The target is phosphopantetheine adenylyltransferase from Actinomycetaceae, an enzyme of coenzyme A biosynthesis; the chain shown may be one domain of it. The binder is a nanobody, a single antibody domain that reaches its target mainly through three loops, CDR1, CDR2 and CDR3. Every structure and every outcome below, whether gain, loss or no change, was computed, not measured. Residues are numbered sequentially along each chain shown, so the nanobody numbers follow no antibody scheme.

Target sequence: MTCALIAGSFDPITLGHLDLVMRASRFSEDIVVAVGMNSAKNYRFTHDQRLHMVQAVLAHFPKVRVMRMDTTLLECALEVGADVVVKGVRTGADLDWELVQATVNRDFGDIETLLMPTRPELAIVSSSLVRELLTQGMDISRYVPAAIIPLMTDNEASEKRPTLK

Starting nanobody: QVQLQESGGGLVQAGGSLRLSCAASGNTYSFYVLGWYRQAPGKEREFVAAISREGKTIYADSVKGRFTISRDNAKNTVYLQMNSLKPEDTAVYYCASIEYRYWGQGTQVTVSS

Predicted structure:
């Protein structure tokens, strides 16, 4: 049985992420969706909020386990016994970065990486787009699973933005 | 808070050597795989080398045999020993957390002919 790991910040989870999970379910019966924390990033939503949103979308799918990822991707993959890490790719720049990561995964952790090209109709859909639209007070319903919309009305104290350096 | 601070850059003649250092502080899970990228003027940032906490290493083909990456886990420090430097090695060198796609401020290395 192939165990697939899909890890990300999910800040927030988008229809692009949902599509990736659903496509992975065609070849994996055990999908771990791991919600990560990178303290060098400025997240719009807290780790708990992001985890809750992912659970609201995905926890009812029988093939999917949702978990908090408090470790690196490679350590998480080893801990859950993942056979493959699955990642979506939108652009050539994404691909270049992901090829280095794929080499690290295999050489350091003996874990394969599957790169799935994003569907053309979802190419514009990203957490960054959603966060930008939220900042501008614009409608985000076309880009995220409906289940998370009520969860995104948390107070401003949950927002942090590091300065670029 | 994760911080990556590079040092050791400078001007060196072709054929010379430099040793770069990267002090890493903050959340230790971000330090499992550390490495170096470099960016020459007008070019894309490119991978140089990576090292795991256990000491496994990967090198870009262009630097194999000339560069050596190492780390001191007790000091949370990663080193890049650069030997037999060429003008083509001129770039800003960035210490990076490979898994989380983020970088330090960079240190300039200039190799004169």
């Amino acid at each position: 049985m192939t165990c697939a790991l899909i890890a990300g910040s999910f800040d927030p989870i988008t229809l692009g992420h949902l599509d990736l999970v659903m496509r992975a379910s065609r070849f994996s019966e055990d999908i771990v969706v791991a919600v990560g924390m990178n303290s060098a990033k400025n997240y719009r939503f807290t780790h708990d909020q992001r985890l809750h949103m992912v659970q609201a979308v995905l926890a009812h799918f029988p093939k999917v386990r949702v978990m908090r990822m408090d470790t690196t991707l490679l350590e998480c993959a080893l801990e859950v016994g993942a056979d493959v890490v699955v990642k979506g790719v939108r652009t050539g720049a994404d691909l270049d970065w992901e090829l280095v990561q794929a080499t690290v995964n295999r050489d350091f952790g003996d874990i394969e990486t599957l790169l799935m090209p994003t569907r053309p109709e979802l190419a514009i859909v990203s957490s960054s787009l959603v966060r930008e639209l939220l900042t501008q007070g614009m409608d985000i319903s076309r880009y995220v699973p409906a289940a998370i919309i009520p969860l995104m009305t948390d107070n401003e104290a949950s927002e942090k933005r590091p300065t670029l350096k | 808070q994760v911080q990556l601070q590079e040092s050791g850059g400078g001007l060196v003649q072709a054929g010379g050597s430099l040793r770069l250092s990267c002090a890493a502080s903050g959340n230790t899970y971000s330090f499992y795989v550390l490495g170096w990228y470099r960016q020459a003027p007008g070019k894309e940032r490119e991978f140089v080398a990576a090292i795991s906490r256990e000491g496994k290493t990967i090198y870009a083909d262009s630097v194999k045999g000339r560069f050596t990456i190492s780390r001191d886990n007790a000091k949370n420090t990663v080193y890049l020993q650069m030997n037999s430097l060429k003008p083509e090695d001129t770039a800003v060198y960035y210490c990076a957390s490979i898994e989380y796609r983020y970088w330090g401020q960079g240190t300039q290395v200039t190799v004169s002919s």

The site on the target joins helices to neighboring loops. Its helical part offers a largely nonpolar strip, W97, V100, V104 and F108, interspersed with the polar residues Q101, T103 and N105 and the acidic D107. Beside it lie the loop residues M37 to K41 and D70 to T72, then L73 and L74.

In the starting model, CDR1 of the nanobody covered the loops: its Y29 hydrogen-bonded to the backbone of target M37 and N38, and its Y32 lay against T72 and L74. From CDR2, I58 was buried among T103, V104, D107 and F108, with K56 and S52 also against F108. In CDR3, E99 hydrogen-bonded to the backbone of L74, Y100 touched N38, Y102 touched A40, and R101 paired with D94 while lying on W97. Framework residues Y37 and W103 also met W97, and F47 met V100. This was the first current lead.

Trial 1 combined the swaps Y32->H, I51->W and Y102->N. The complex between the target and this triple variant was predicted to bind far less tightly than the current lead, which was kept. Y32 had covered T72 and L74, Y102 had rested on A40, and I51, in CDR2, had only grazed F108. No reliable placement was modelled for the variant, so its new contacts are unknown. One possible reason is that two aromatic contacts were given up at once, but the trial cannot separate the three swaps.

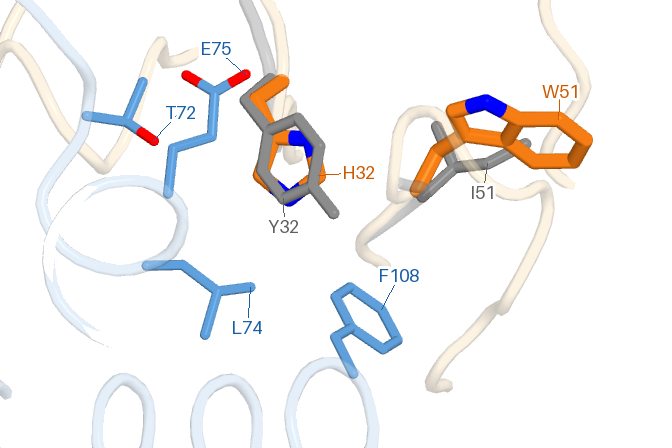
Y32->H and I51->W laid onto the earlier design's pose, near target residues T72, L74, E75 and F108, with old side chains gray, new ones orange and the target's residues blue. Here and below, any dashes link polar atoms that lie close in one sampled model; a bond that most other predictions lack is treated as absent in the text.

Trial 2 combined I58->L in CDR2 with E99->R and Y100->E in CDR3. The short version: likely better binding, and the triple variant became the current lead. R99 exchanged the old bond to the L74 backbone for hydrogen bonds to the side chains of Q101 and N105, and it also lay against V104. L58 kept T103 and F108 but lost V104 and D107, while E100 made only light contact around N38. The backbone of I98 gained a hydrogen bond to Q101. The new polar contacts of R99 may explain the gain, though the three swaps were not separated.

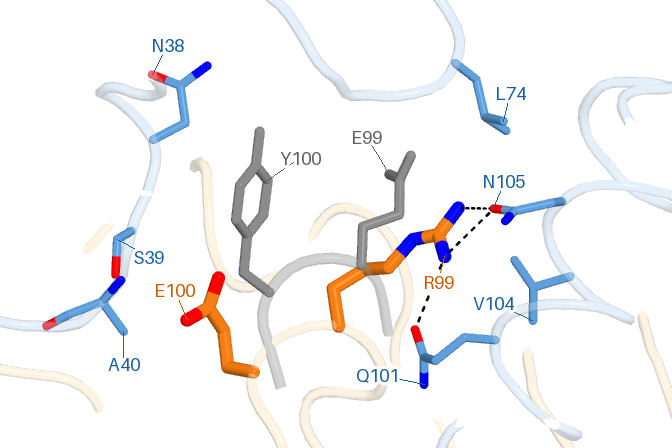
E99->R and Y100->E near target residues N38, S39, A40, L74, Q101, V104 and N105.

Trial 3 examined R99->S with R101->K. Binding to the target was predicted to be diminished by the pair, and the current lead stayed. S99 lost both hydrogen bonds and merely brushed Q101. R101 had paired with D94, hydrogen-bonded to the backbone of A93 and covered W97; K101 kept only W97. Serine is probably too short to replace the arginine, and lysine, though still positive, did not restore the lost contacts in the model.

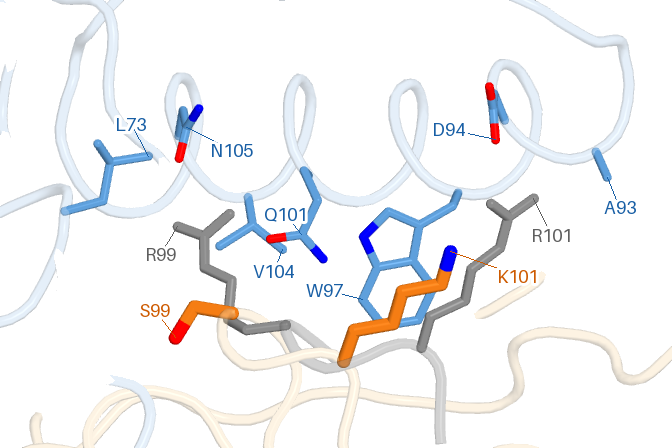
R99->S and R101->K near target residues L73, A93, D94, W97, Q101, V104 and N105.

Trial 4 took the same two positions with R99->D and R101->P. The complex between the target and this variant was predicted to bind less tightly than the current lead, which again stayed. D99 still hydrogen-bonded to Q101 and added T72, but lost N105 and V104. P101 kept W97 and, having no charge, could not pair with D94. Y32 meanwhile gained contact with L74 and E75. The likeliest reading is that these gains did not repay what the two arginines had supplied.

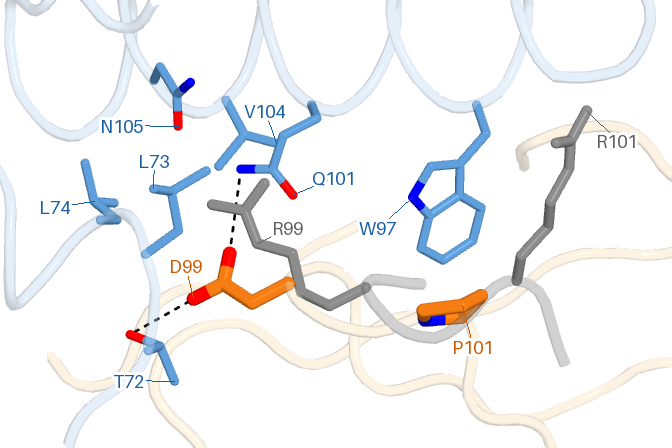
R99->D and R101->P near target residues T72, L73, L74, W97, Q101, V104 and N105.

Trial 5 paired Y29->E in CDR1 with E100->Y in CDR3. The short version: likely no change, so the current lead was kept. Y29 had rested on N38, whereas E29 made only passing contact with N38, S39 and T71. Y100 did the reverse, turning light contact into firm contact with N38. One aromatic contact may have stood in for the other, although the trial does not show what either swap does alone.

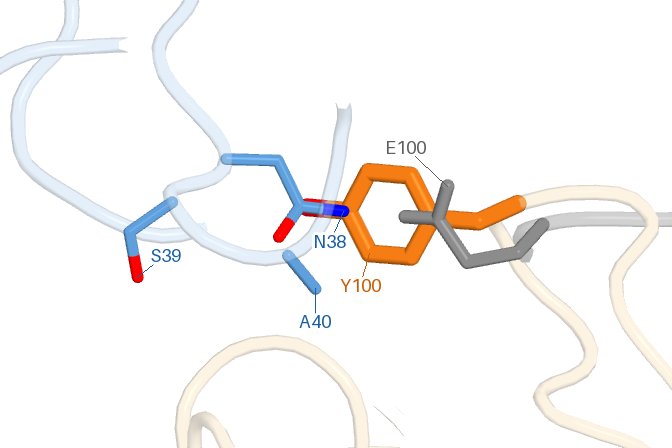
E100->Y near target residues N38, S39 and A40.

Trial 6 joined L58->E in CDR2 to E100->Y. Binding was predicted to be greatly diminished, and the current lead stayed. L58 had sat against T103 and F108. The model settled on no dependable pose for the variant, so neither new side chain can be assigned contacts. Suspicion falls on E58, since it puts a negative charge beside nonpolar F108 and near acidic D107; E100->Y had been part of a roughly neutral pair in trial 5.

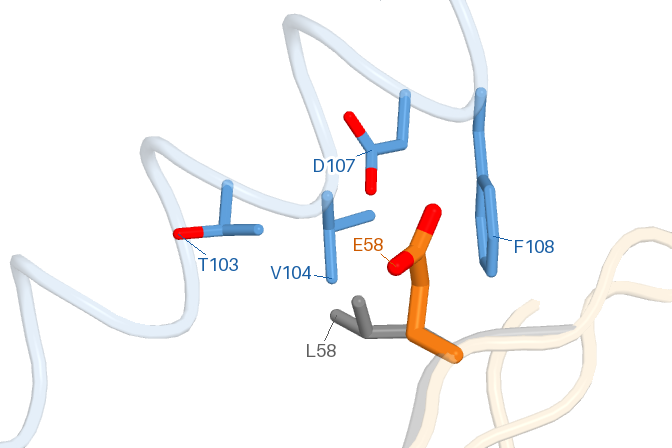
L58->E laid onto the earlier design's pose, near target residues T103, V104, D107 and F108.

Trial 7 brought together N27->H in CDR1, L58->I and R99->V. The complex with this variant was predicted to bind far less tightly than the current lead, which was retained. H27 rested on S39, where N27 had only brushed S39 and A40. I58 regained V104 and D107 while keeping T103 and F108, and E100 now lay against N38. V99, however, lost the hydrogen bonds to Q101 and N105. That loss of polar contact is the plausible culprit, because the other positions kept or gained contacts.

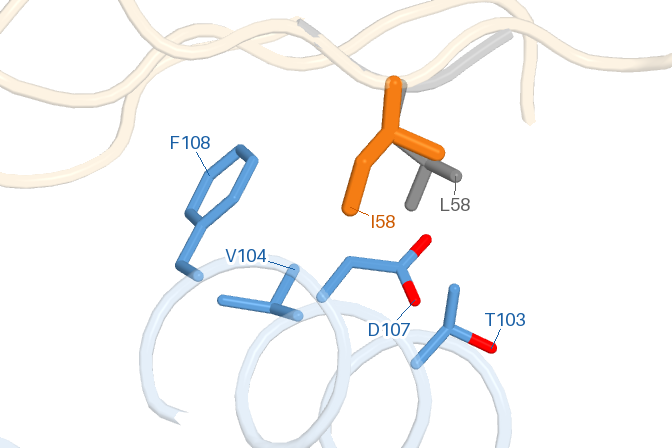
L58->I near target residues T103, V104, D107 and F108.

Trial 8 paired Y29->F with I98->T in CDR3. The short version: likely much worse binding, with the current lead unchanged. Y29 had touched N38, and the I98 backbone had hydrogen-bonded to Q101. No credible pose emerged for the variant. Phenylalanine lacks tyrosine's hydroxyl, and threonine is more polar than isoleucine, but the known contacts do not explain so large a predicted loss.

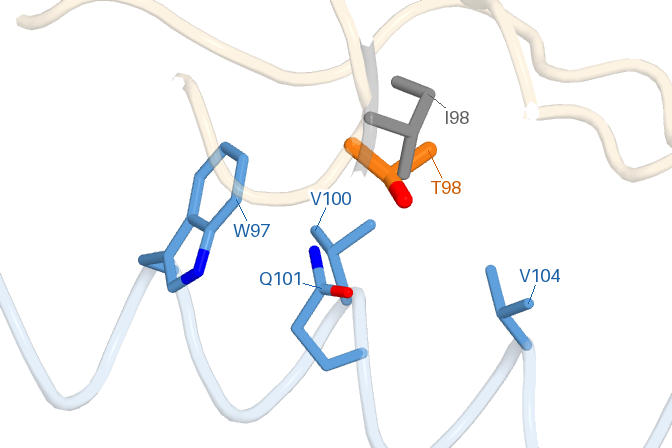
I98->T laid onto the earlier design's pose, near target residues W97, V100, Q101 and V104.

Trial 9 examined Y29->Q, K56->H and L58->V. Binding was predicted to be greatly diminished by the set, and the current lead stayed. K56 had hydrogen-bonded to the backbone of F108 and lain along its side chain; L58 had shared F108 and touched T103. The variant's pose could not be trusted. Valine is smaller than leucine and histidine shorter than lysine, so weaker cover of F108 is a reasonable guess, but Y29->Q changed too.

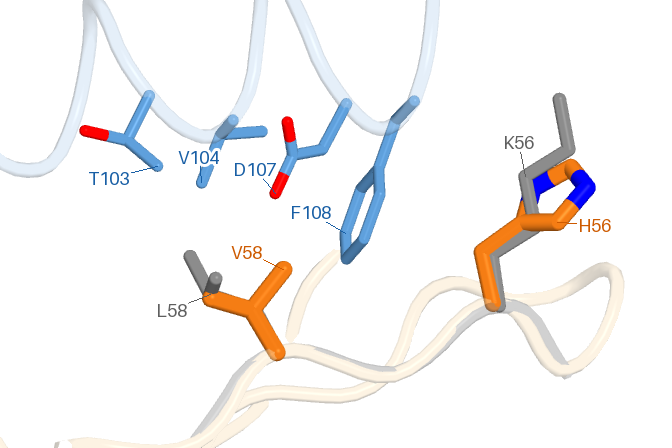
K56->H and L58->V laid onto the earlier design's pose, near target residues T103, V104, D107 and F108.

Trial 10 combined S30->A in CDR1, T57->Y in CDR2 and E100->D. The complex with this variant was predicted to bind about as tightly as the current lead, which was kept. D100 hydrogen-bonded to N38 and touched A40, and Y29 gained a hydrogen bond to the backbone of T71. A30 and Y57 made only slight contact, as their predecessors had. The contacts do not show why the added bonds brought no predicted gain.

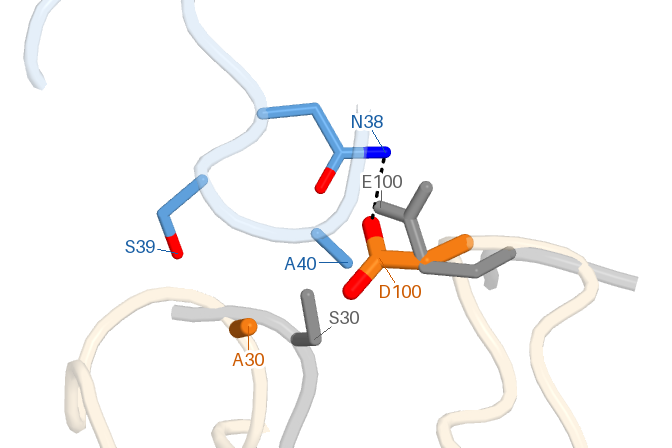
S30->A and E100->D near target residues N38, S39 and A40.

Trial 11 joined Y32->R, T57->V and R99->I. The short version: likely much worse binding, so the current lead stayed. R32 kept T72 and gained a salt bridge with E75, while V57 still only skimmed F108. I99 lost the hydrogen bonds to Q101 and N105, and K56 lost its bond to the F108 backbone. Isoleucine cannot replace arginine's polar contacts, which probably outweighed the new salt bridge.

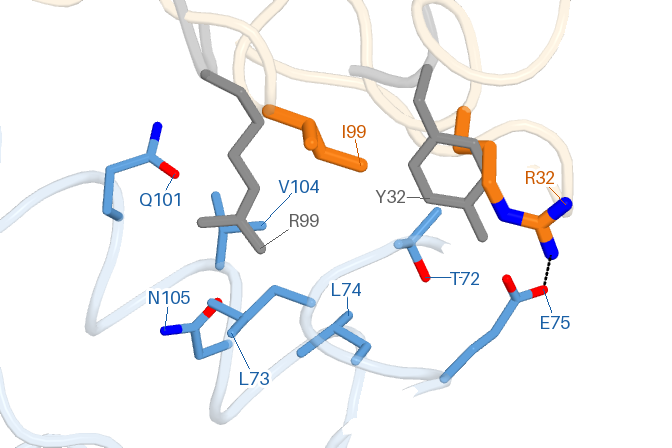
Y32->R and R99->I near target residues T72, L73, L74, E75, Q101, V104 and N105.

Trial 12 examined Y29->I, Y32->F and L58->I. Binding was predicted to be greatly diminished, and the current lead was kept. Y29 had rested on N38, Y32 on T72, and L58 on T103 and F108. The model offered no firm pose, so the fate of those contacts is unknown. Both CDR1 swaps removed a hydroxyl, but that alone does not account for the size of the drop.

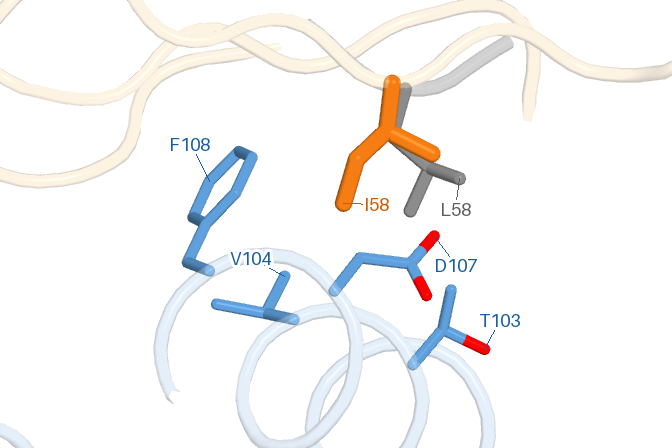
L58->I near target residues T103, V104, D107 and F108.

Trial 13 combined K56->V, R99->L and R101->M. The complex with this variant was predicted to bind far less tightly than the current lead, which stayed. The three original residues had supplied hydrogen bonds to the F108 backbone, to Q101 and N105, and to the A93 backbone, plus the salt bridge with D94. No pose was convincing for the variant. Its three uncharged side chains could not restore that set of polar contacts, a likely reason for the fall.

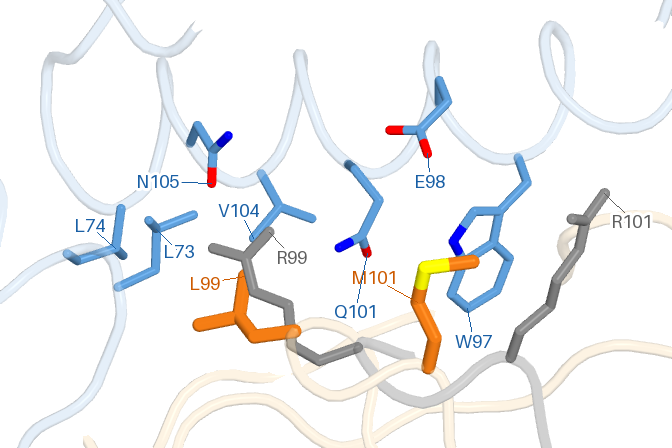
R99->L and R101->M near target residues L73, L74, W97, E98, Q101, V104 and N105.

Trial 14 joined Y29->S, S52->L in CDR2 and R99->Q. The short version: likely much worse binding, and no change of lead. Y29 had met N38, S52 had met F108, and R99 had held Q101 and N105. The variant had no pose worth interpreting. Glutamine is polar but shorter than arginine and uncharged, which may have mattered; the other two swaps remain equally possible causes.

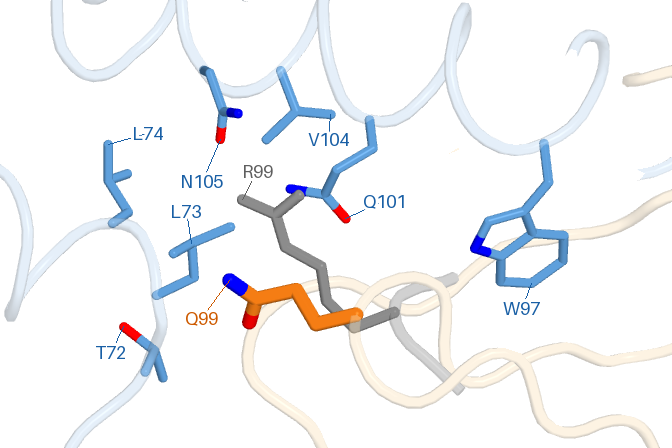
R99->Q near target residues T72, L73, L74, W97, Q101, V104 and N105.

Trial 15 examined Y29->M, Y32->A and L58->I. Binding was predicted to be enhanced by the set, which became the current lead. M29 moved from N38 to D70 and T71, and A32 only grazed T72. I58 again reached T103, V104, D107 and F108, while S30 hydrogen-bonded to S39 and E100 touched N38. W103 lost W97. The fuller nonpolar contact of I58 may have helped, but L58->I also appeared in the failed set of trial 12, so its partners in CDR1 evidently matter.

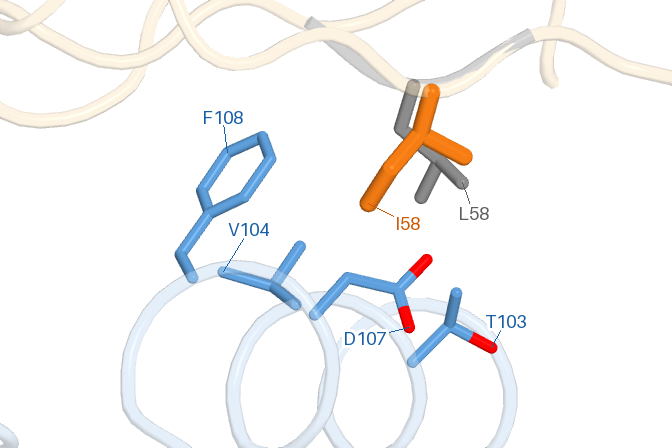
L58->I near target residues T103, V104, D107 and F108.

Trial 16 paired S30->I with F31->L, both in CDR1. The complex with this variant was predicted to bind more tightly than the current lead, and it took over that place. I30 gave up the hydrogen bond to S39 and rested on A40 instead. Neither F31 nor L31 held a steady contact with the target. Nearby, N27 gained hydrogen bonds to N38 and S39, and M29 added M37. A nonpolar side chain suits A40, which may be part of the reason, but the swaps were not tested apart.

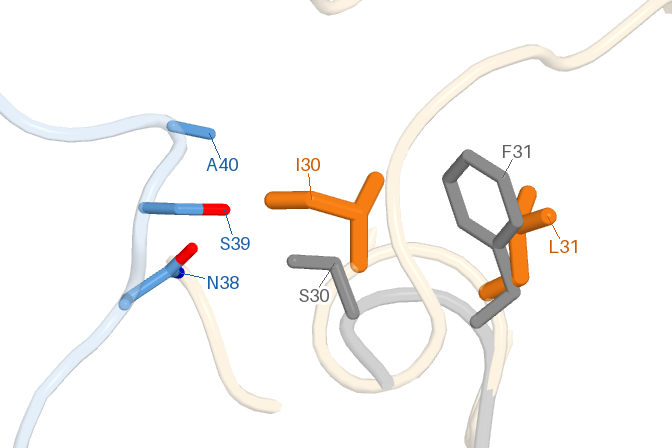
S30->I and F31->L near target residues N38, S39 and A40.

The design from trial 16 is the overall best, predicted to bind far better than the starting nanobody.

Final nanobody: QVQLQESGGGLVQAGGSLRLSCAASGNTMILAVLGWYRQAPGKEREFVAAISREGKTIYADSVKGRFTISRDNAKNTVYLQMNSLKPEDTAVYYCASIRERYWGQGTQVTVSS

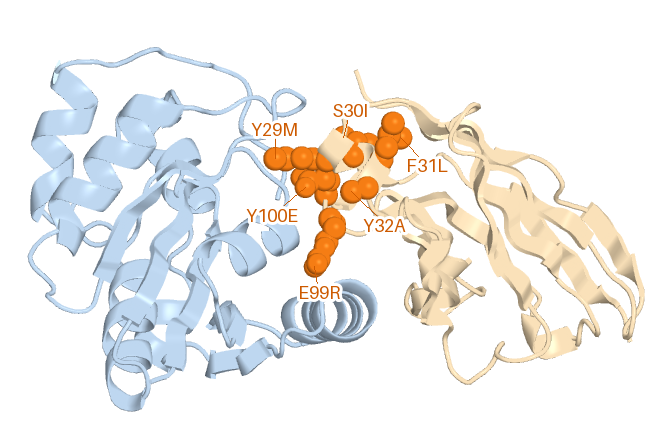
The whole final complex, with the target pale blue, the binder pale orange, and the side chains that differ from the start shown as orange spheres.

What this target wants from a binder, as far as the predictions favor anything, is a nonpolar core framed by well-placed polar contacts. At the helices, position 58 favors a branched nonpolar side chain: isoleucine reached T103, V104, D107 and F108 whenever its pose was clear. Leucine was workable, while glutamate and valine appeared only in sets that fared far worse. K56 is best kept, since it bonds to the F108 backbone and covers that ring, and both sets that replaced it fell badly.

Position 99 favors a long, positively charged side chain that can reach Q101 and N105. Serine, aspartate, valine, isoleucine, leucine and glutamine all came in sets predicted to be worse, though never alone. R101 also seems worth keeping: lysine, proline and methionine fared worse, always alongside a change at 99. In the final model it lies on W97.

At the loops, methionine at 29 and isoleucine at 30 suit the surface around M37, A40 and T71, with N27 bonding to N38 and S39. Position 32 accepted alanine in a winning set, so a large side chain is not required there. Position 100 is forgiving: glutamate, tyrosine and aspartate all appeared in sets that held their ground. The main things to avoid are a negative charge at 58 and short or uncharged replacements at 99, with the caution that swaps made together leave each one's share uncertain.